# Changing a minibinder against a NifU N-terminal domain protein

The target was the NIF system FeS cluster assembly NifU N-terminal domain-containing protein from Spirochaetota.

Target sequence: MKNAILKDHFLRPRGMGAAPDATHRAVAKSEVCNDIVRMTARIEDGILAEVRTEVYGCGYAIAGASLFNERARGMSADEAARLDPAGIAGGEGAIPGHHEHCVGLAHRAYLKIHADYREGK

Starting binder: SLPDIPGASEQQFRDAEYFRQVVEILRYIAENGPSSGKRRRLLDQVMEIVKKIKSPHIIDSVYDFMN

The predicted pose of the binder on its target:
Amino acid sequence: MKNAILKDHFLRPRGMGAAPDATHRAVAKSEVCNDIVRMTARIEDGILAEVRTEVYGCGYAIAGASLFNERARGMSADEAARLDPAGIAGGEGAIPGHHEHCVGLAHRAYLKIHADYREGK
Amino acid sequence: SLPDIPGASEQQFRDAEYFRQVVEILRYIAENGPSSGKRRRLLDQVMEIVKKIKSPHIIDSVYDFMN
Repeated sequence: MKNAILKDHFLRPRGMGAAPDATHRAVAKSEVCNDIVRMTARIEDGILAEVRTEVYGCGYAIAGASLFNERARGMSADEAARLDPAGIAGGEGAIPGHHEHCVGLAHRAYLKIHADYREGK
Repeated sequence: SLPDIPGASEQQFRDAEYFRQVVEILRYIAENGPSSGKRRRLLDQVMEIVKKIKSPHIIDSVYDFMN
């Protein structure tokens, strides 16, 4: 693996599992490879106080979720919606194109949480 | 017991459990730089666990991250 960001997040994944006292949750499933993630988040006063992701999938899904969890924690809920792990990791080296969607799966789960948050749910 | 996630299969949960075991061993190798003999034995253990994983794309990702 030449991408140092992805390798680090694969070997030492951050924010795995379930968030305590979560206010929001969502599931995202890849229609390509059937990988599934379940994200739980505690949003307090518009800030992601906690975000965790259970990953049932490949190393790219794990690394992408870990990268998202690490960067999103402490951000505003609106700012975190713009965090694309595939874009961030791609800045440190090429991601094989057929794996970009796996790297982004946790971000897709967060977009569902963000939509619910914006609706007052 | 298995998580209740819509659309998930028992195979996906079992594959994820085996995959976590693989990651633990690969992390140990990366962090500790074991002797060539110990490294070989640990990679043999990885390959025995990989044989239990059913999803080909998960298996392929193990090979991508092993280096």

All structures and binding effects described here were computed, and none was measured.

## Round 1: Pro3→Tyr, Gln12→Tyr and Glu31→Trp

Binder Pro3 rested on target Tyr56, Gln12 hydrogen-bonded to the backbone of target Asn34, and Glu31 formed a salt bridge with target Arg12. With all three replaced, the binder was predicted to hold about as tightly as the starting design, which was kept.

Tyr12 hydrogen-bonded to target Cys33 and Asp35, and Trp31 lay against target Leu11 and Arg12. However, the salt bridge was gone and Tyr3 found no stable partner, so gains and losses may have cancelled.

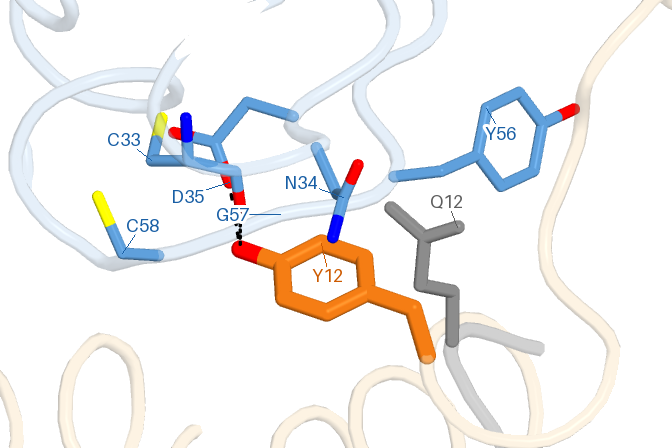
Gln12→Tyr near target Cys33, Asn34 and Asp35, with the old side chain in gray, the new one in orange and target residues in blue. The close-ups each come from a single predicted structure, whose polar contacts are dashed; the text goes by what most predictions agree on, which may be fewer bonds.

## Round 2: Leu26→Ile and Arg27→Tyr

Binder Leu26 touched target Phe10, while Arg27 lay along target Leu11 and Arg12 and hydrogen-bonded to the Leu11 backbone. The two changes greatly loosened the predicted grip.

Ile26 met Leu11 instead of Phe10, and Tyr27 touched only Arg12. A rigid ring may have been unable to follow arginine's flexible path to the target backbone, though either change could have been responsible.

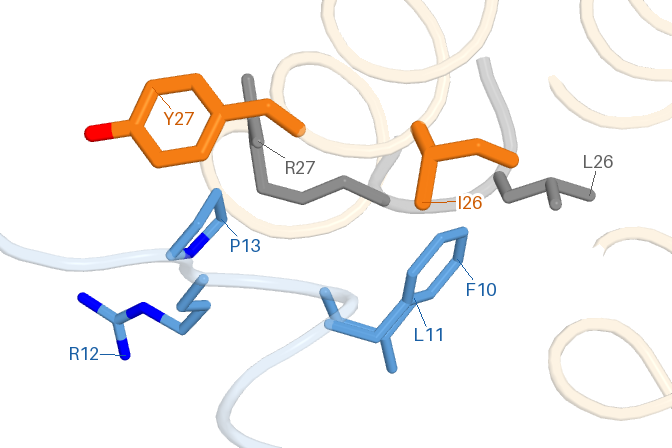
Leu26→Ile and Arg27→Tyr beside target Phe10, Leu11 and Arg12.

## Round 3: Phe13→Asn and Asp64→Asn

Binder Phe13 packed against target Tyr56. Binder Asp64 hydrogen-bonded to target Tyr60 and, backbone to backbone, to target Met1. In silico, the changes lowered affinity.

Asn13 hardly reached Tyr56, and Asn64 kept Tyr60 but lost the Met1 bond. A short polar side chain was probably a poor cover for the Tyr56 ring, and removing a negative charge near the target's amino terminus may also have hurt.

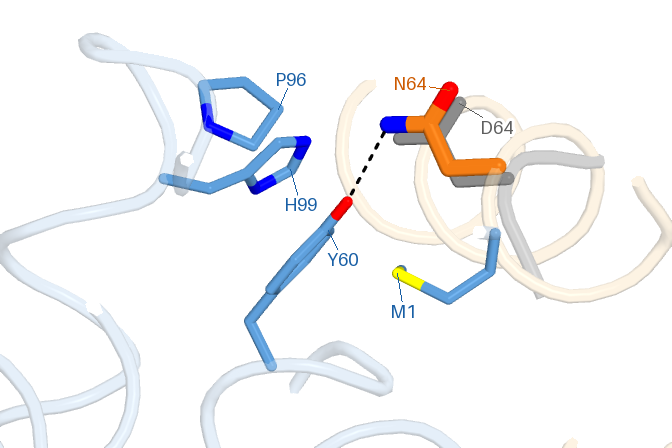
Asp64→Asn near target Met1 and Tyr60.

## Round 4: Arg27→Trp, Ser61→Ile and Phe65→Lys

Binder Arg27 held target Leu11 and Arg12, and Ser61 hydrogen-bonded to the backbone of target Gly59. Binder Phe65 nestled among target Met1, Leu6, Lys7, Phe10, Gly59 and Tyr60. The resulting variant was predicted to be a far looser binder.

It could not be placed reliably on the target, so its contacts were unknown. Plausibly, losing the serine hydroxyl and putting a charge into a largely hydrophobic pocket both did harm.

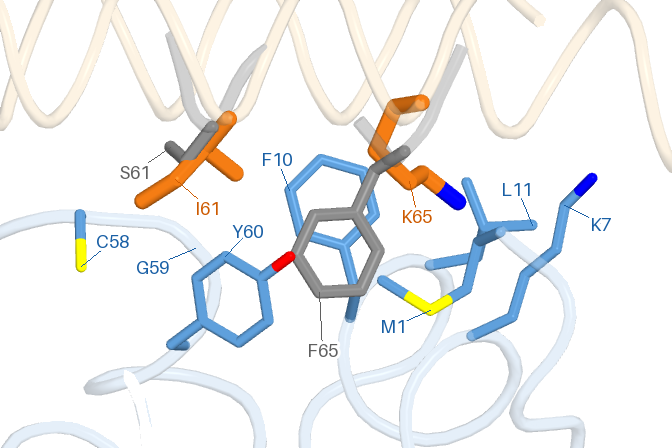
Ser61→Ile and Phe65→Lys, laid onto the earlier design's pose, near target Phe10, Gly59 and Tyr60.

## Round 5: Phe13→Arg, Val23→Arg and Glu31→Asp

In the binder's first helix, Phe13 touched target Tyr56, Val23 touched target Phe10, and Glu31 paired with target Arg12. Changing them tightened the predicted grip, and all three were carried forward in a new best design so far.

Each new residue kept its predecessor's partner; arginine's long stem and flat tip can lie against aromatic rings. The binder's opening loop also shifted, with Pro3 gaining a backbone hydrogen bond to target Tyr56 and Ile5 reaching target Ile36. This may have helped, but no single change could be credited.

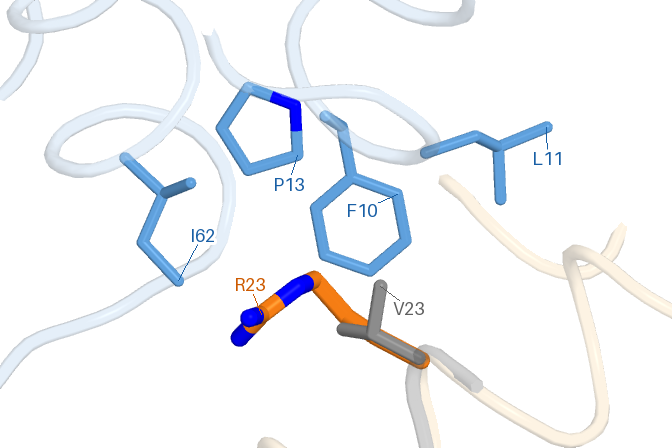
Val23→Arg near target Phe10, Leu11 and Pro13.

## Round 6: Leu2→Lys and Arg23→Leu

Binder Leu2 only grazed target Tyr56, and Arg23 rested on target Phe10. Computed affinity fell with these changes.

Lys2 made no lasting contact, whereas Leu23 touched target Phe10, Leu11 and Pro13. Elsewhere, binder Arg27 stopped packing against Leu11, and binder His57 traded its hydrogen bond to target His99 for one to Asp35. The contacts did not clearly explain the decline.

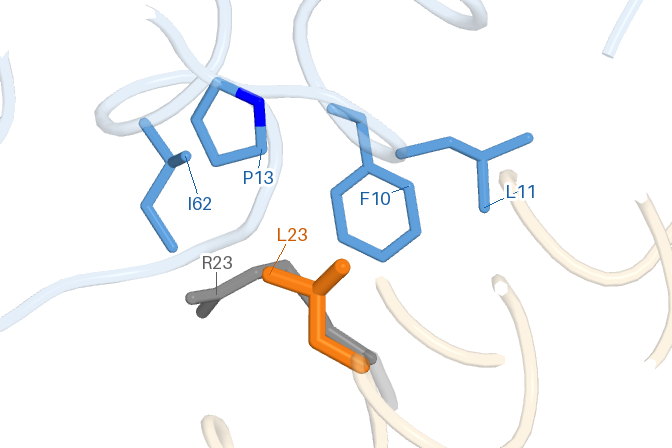
Arg23→Leu near target Phe10, Leu11 and Pro13.

## Round 7: Leu2→Phe and Arg27→Lys

Binder Leu2 brushed target Tyr56, and Arg27 bonded to the backbone of target Leu11. The variant was modelled as binding about as tightly as the best design so far and was not adopted.

Phe2 packed against Tyr56. Lys27 still touched Leu11 but lost the hydrogen bond and brought its positive charge close to target Arg12. Either that bond mattered little or the new aromatic contact compensated.

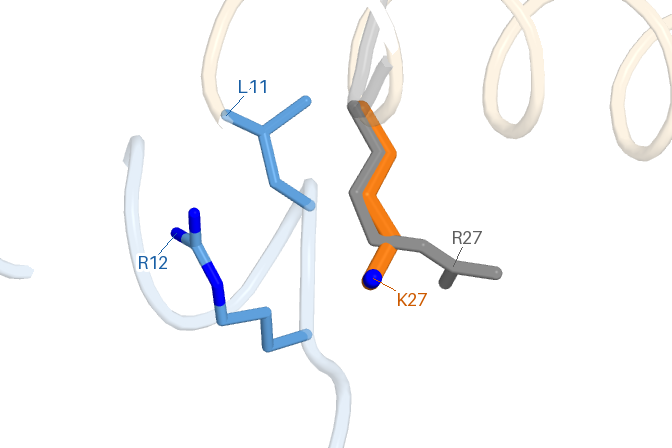
Arg27→Lys beside target Leu11 and Arg12.

## Round 8: Ser61→His and Phe65→Tyr

In the binder's third helix, Ser61 bonded to the backbone of target Gly59, and Phe65 filled the pocket between target Phe10 and Tyr60. Replacing both weakened the predicted hold.

His61 bonded to target His99 instead, while binder His57 lost that partner. Tyr65 retained only target Met1 and Phe10. The larger side chains probably fitted poorly where the helix approached the target backbone.

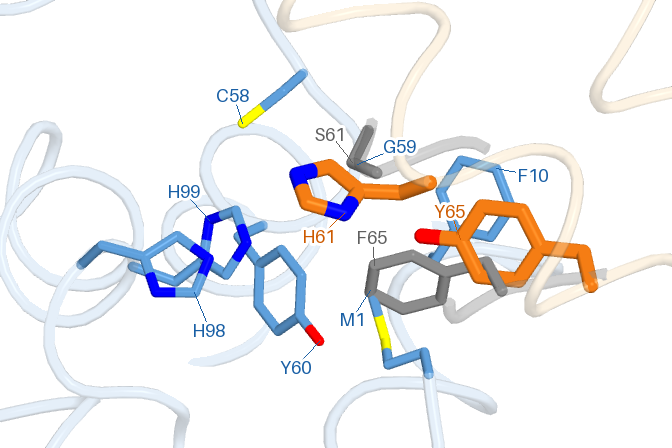
Ser61→His and Phe65→Tyr near target Phe10, Gly59, Tyr60 and His99.

## Round 9: Ala16→Phe, His57→Val and Phe65→Leu

Binder Ala16 touched target Tyr56, and Phe65 occupied its pocket. Binder His57 lay against target Cys33, Cys58 and Cys102 and hydrogen-bonded to target His99. In the model, these changes reduced affinity.

Phe16 found no partner beyond Tyr56, and Val57 lost His99 and Cys102. Leu65 touched target Lys7, Phe10 and Leu11 but no longer Gly59 or Tyr60, suggesting that hydrophobicity without the right shape was insufficient.

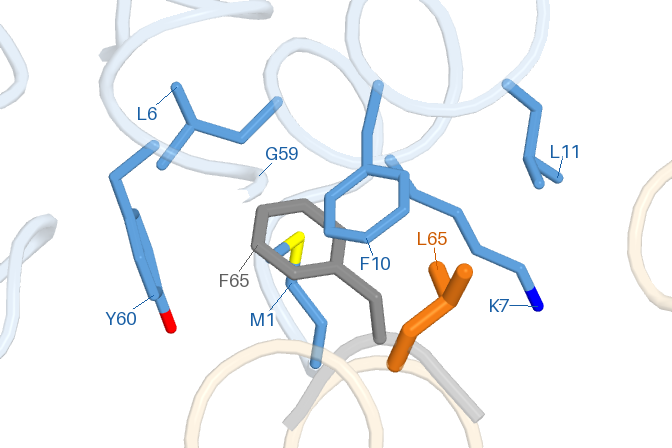
Phe65→Leu near target Lys7, Phe10, Leu11 and Tyr60.

## Round 10: Leu2→Ile, Phe19→Leu and Arg27→Lys

Binder Leu2 skimmed target Tyr56, Phe19 packed against target Phe10, Cys58, Gly59 and Ile62, and Arg27 held target Leu11 and Arg12. The result was predicted to bind about as well as the best design so far, which stayed in place.

Ile2 settled against Tyr56, Leu19 kept every partner but Gly59, and Lys27 made only glancing contact. Position 19 apparently tolerated a smaller hydrophobic side chain, and Arg27's hydrogen bond again seemed dispensable.

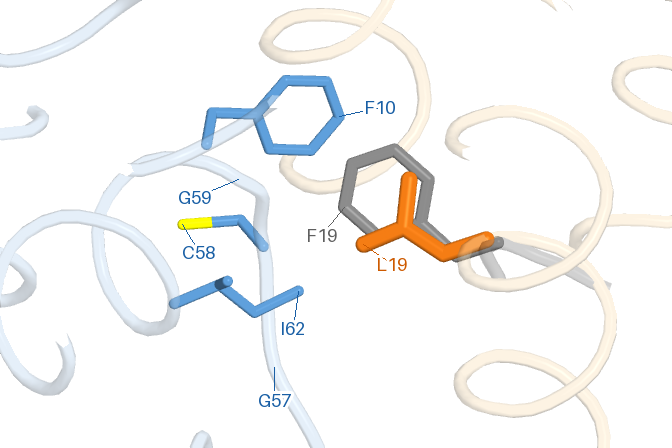
Phe19→Leu near target Phe10, Cys58, Gly59 and Ile62.

## Round 11: Arg20→Leu and Val62→Ala

Neither Arg20, in the binder's first helix, nor Val62, in its third, touched the target consistently. Changing them strengthened the predicted grip, and both were carried forward in a new best design so far.

The new residues also stayed clear of the target, so contacts did not explain the gain. Leucine and alanine both suit helices and may have steadied the binder's own fold.

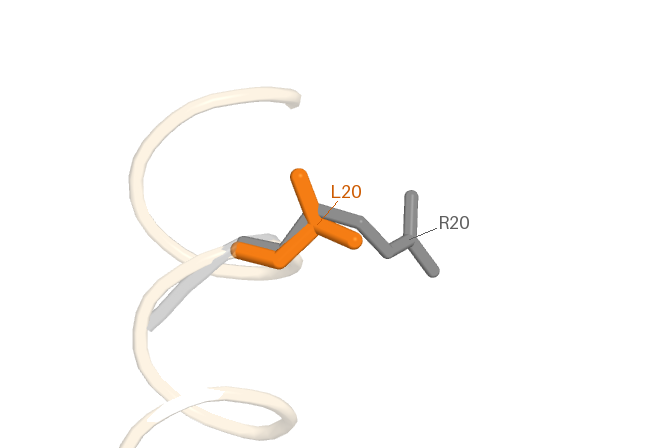
Arg20→Leu, with no target residue close enough to be drawn.

## Round 12: Ile5→Arg and Phe65→Tyr

Binder Ile5 lay across the target's strands, touching Ile36, Val37, Arg38, Glu54, Val55 and Tyr56, while Phe65 sat in its pocket. Computed affinity dropped sharply with these changes.

Arg5 scarcely touched target Arg38, binder Leu2 and Pro3 lost their hold on the strands, and Tyr65 lost target Leu6, Gly59 and Tyr60. The drop exceeded that in round 8, which also included Tyr65, suggesting that Ile5 had anchored the loop.

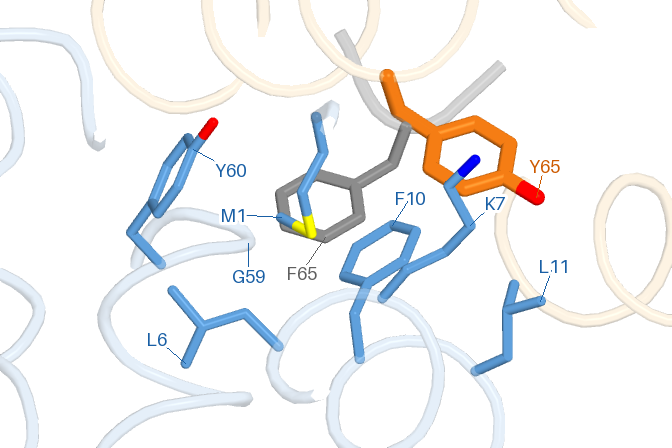
Phe65→Tyr near target Leu6, Phe10, Gly59 and Tyr60.

## Round 13: Asp4→Glu, Arg23→Tyr and Phe65→Trp

Binder Asp4 grazed target Glu54 and Tyr56, Arg23 by now covered target Phe10, Leu11 and Pro13, and Phe65 remained in its pocket. The variant was predicted to be a looser binder.

Glu4 stayed peripheral, and Tyr23 added a hydrogen bond to the Leu11 backbone. Trp65 kept most of the pocket but lost target Lys7, as did binder Asn67. The larger ring may have displaced the binder's tail.

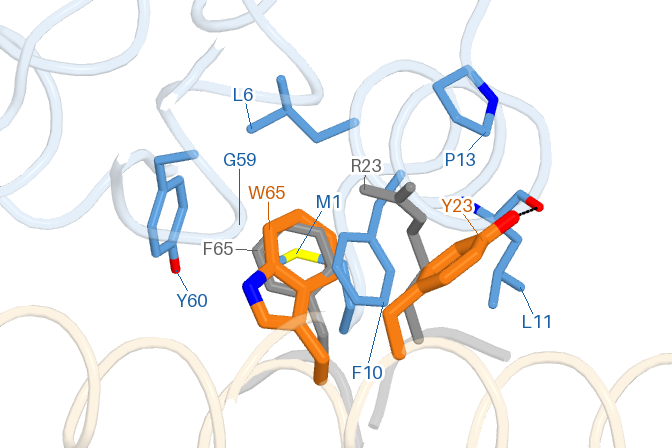
Arg23→Tyr and Phe65→Trp near target Phe10, Leu11, Pro13 and Tyr60.

## Round 14: Pro6→Leu, Ala30→Phe and Asp60→Gln

Binder Pro6 lightly touched target Val27, Ile36 and Arg38, Ala30 brushed target Leu11, and Asp60 hydrogen-bonded to target His98 and His99. These changes loosened the modelled grip.

Phe30 packed against Leu11, but Gln60 lost both histidines. Leu6 remained marginal, and binder Leu2 and Pro3 slipped off the strands. Losing proline's stiffness, aspartate's hydrogen bonds or both probably outweighed the added packing.

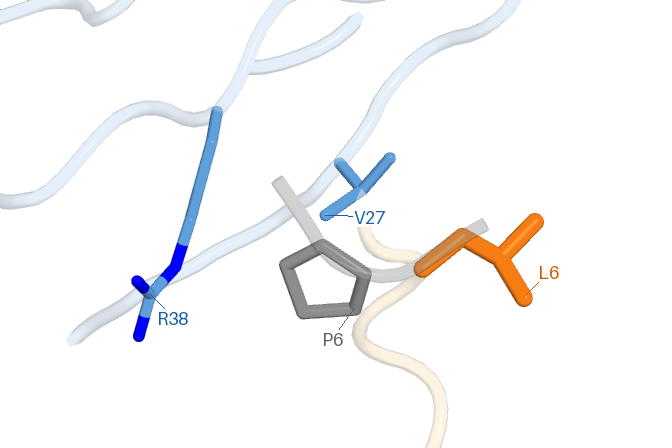
Pro6→Leu near target Val27 and Arg38.

## Round 15: Asp4→Tyr, Arg13→His and Arg23→Val

Binder Asp4 sat at the edge of target Glu54 and Tyr56, Arg13 lay on Tyr56, and Arg23 spanned target Phe10, Leu11 and Pro13. In silico, affinity stayed about the same, and the changes were not kept.

Tyr4 only brushed Tyr56, His13 still covered it, and Val23 touched just Phe10. Neither arginine from round 5 therefore seemed essential.

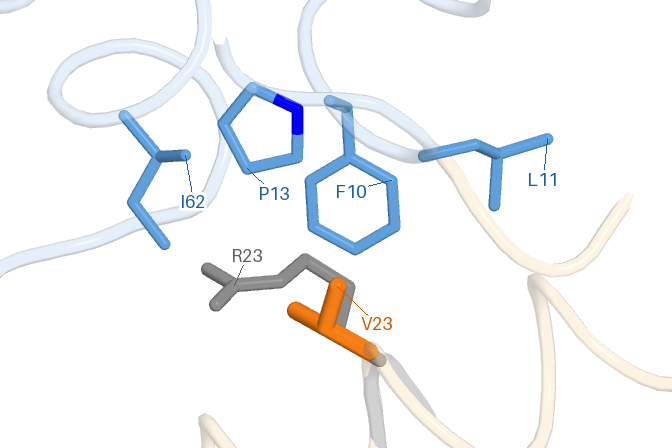
Arg23→Val near target Phe10, Leu11 and Pro13.

## Round 16: Ala30→Lys, Phe65→Tyr and Asn67→Val

Binder Ala30 grazed target Leu11, Phe65 filled its pocket, and the backbone of Asn67 hydrogen-bonded to target Met1 and Lys7. The resulting binder was predicted to hold less tightly.

Lys30 reached Leu11, but Val67 lost contact and Tyr65 again missed target Leu6, Gly59 and Tyr60. The pocket probably could not accommodate an extra hydroxyl.

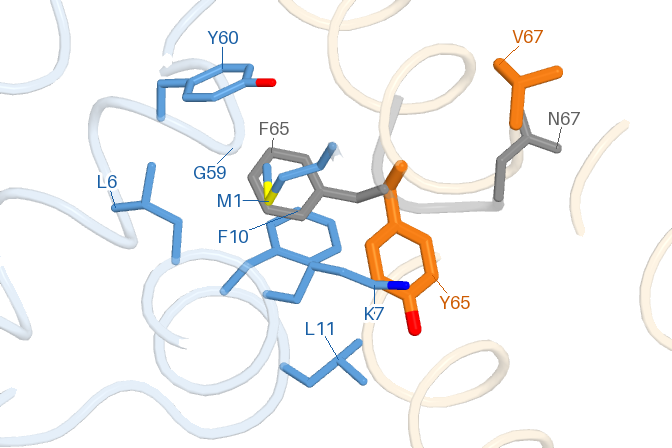
Phe65→Tyr and Asn67→Val near target Met1, Lys7, Phe10 and Tyr60.

## The final design

The best design overall came from round 11 and carried Phe13→Arg, Arg20→Leu, Val23→Arg, Glu31→Asp and Val62→Ala. It was predicted to bind far more tightly than the starting design, with a confidently modelled interface.

Final binder: SLPDIPGASEQQRRDAEYFLQVREILRYIADNGPSSGKRRRLLDQVMEIVKKIKSPHIIDSAYDFMN

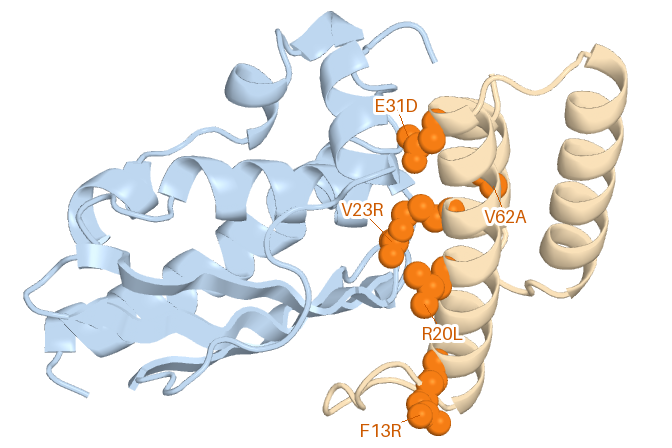
The whole final complex, with the target in pale blue, the binder in pale orange and side chains that differ from the start as orange spheres.

## What this target wants from a binder

The predictions favored two hydrophobic anchors on the binder: Phe65 in the pocket between target Phe10 and Tyr60, and Ile5 on the strands around target Ile36 and Tyr56. Every variant replacing either had lower predicted affinity, although other changes always came along.

Around these, they favored keeping the binder's polar contacts: His57 and Asp60 at target His99, a small Ser61 at the backbone of target Gly59, and Asp64 and Asn67 at target Met1. Binder position 19 accepted phenylalanine or leucine, position 13 suited side chains able to cover target Tyr56, and position 27 suited flexible arginine or lysine. An acid at binder position 31 complemented target Arg12, and the Leu20 and Ala62 pair helped without touching the target.

The predictions argued against charge at either anchor, larger side chains at binder position 61, rings at position 27 and loss of the loop's Pro6. Extra contacts alone did not reliably raise predicted affinity.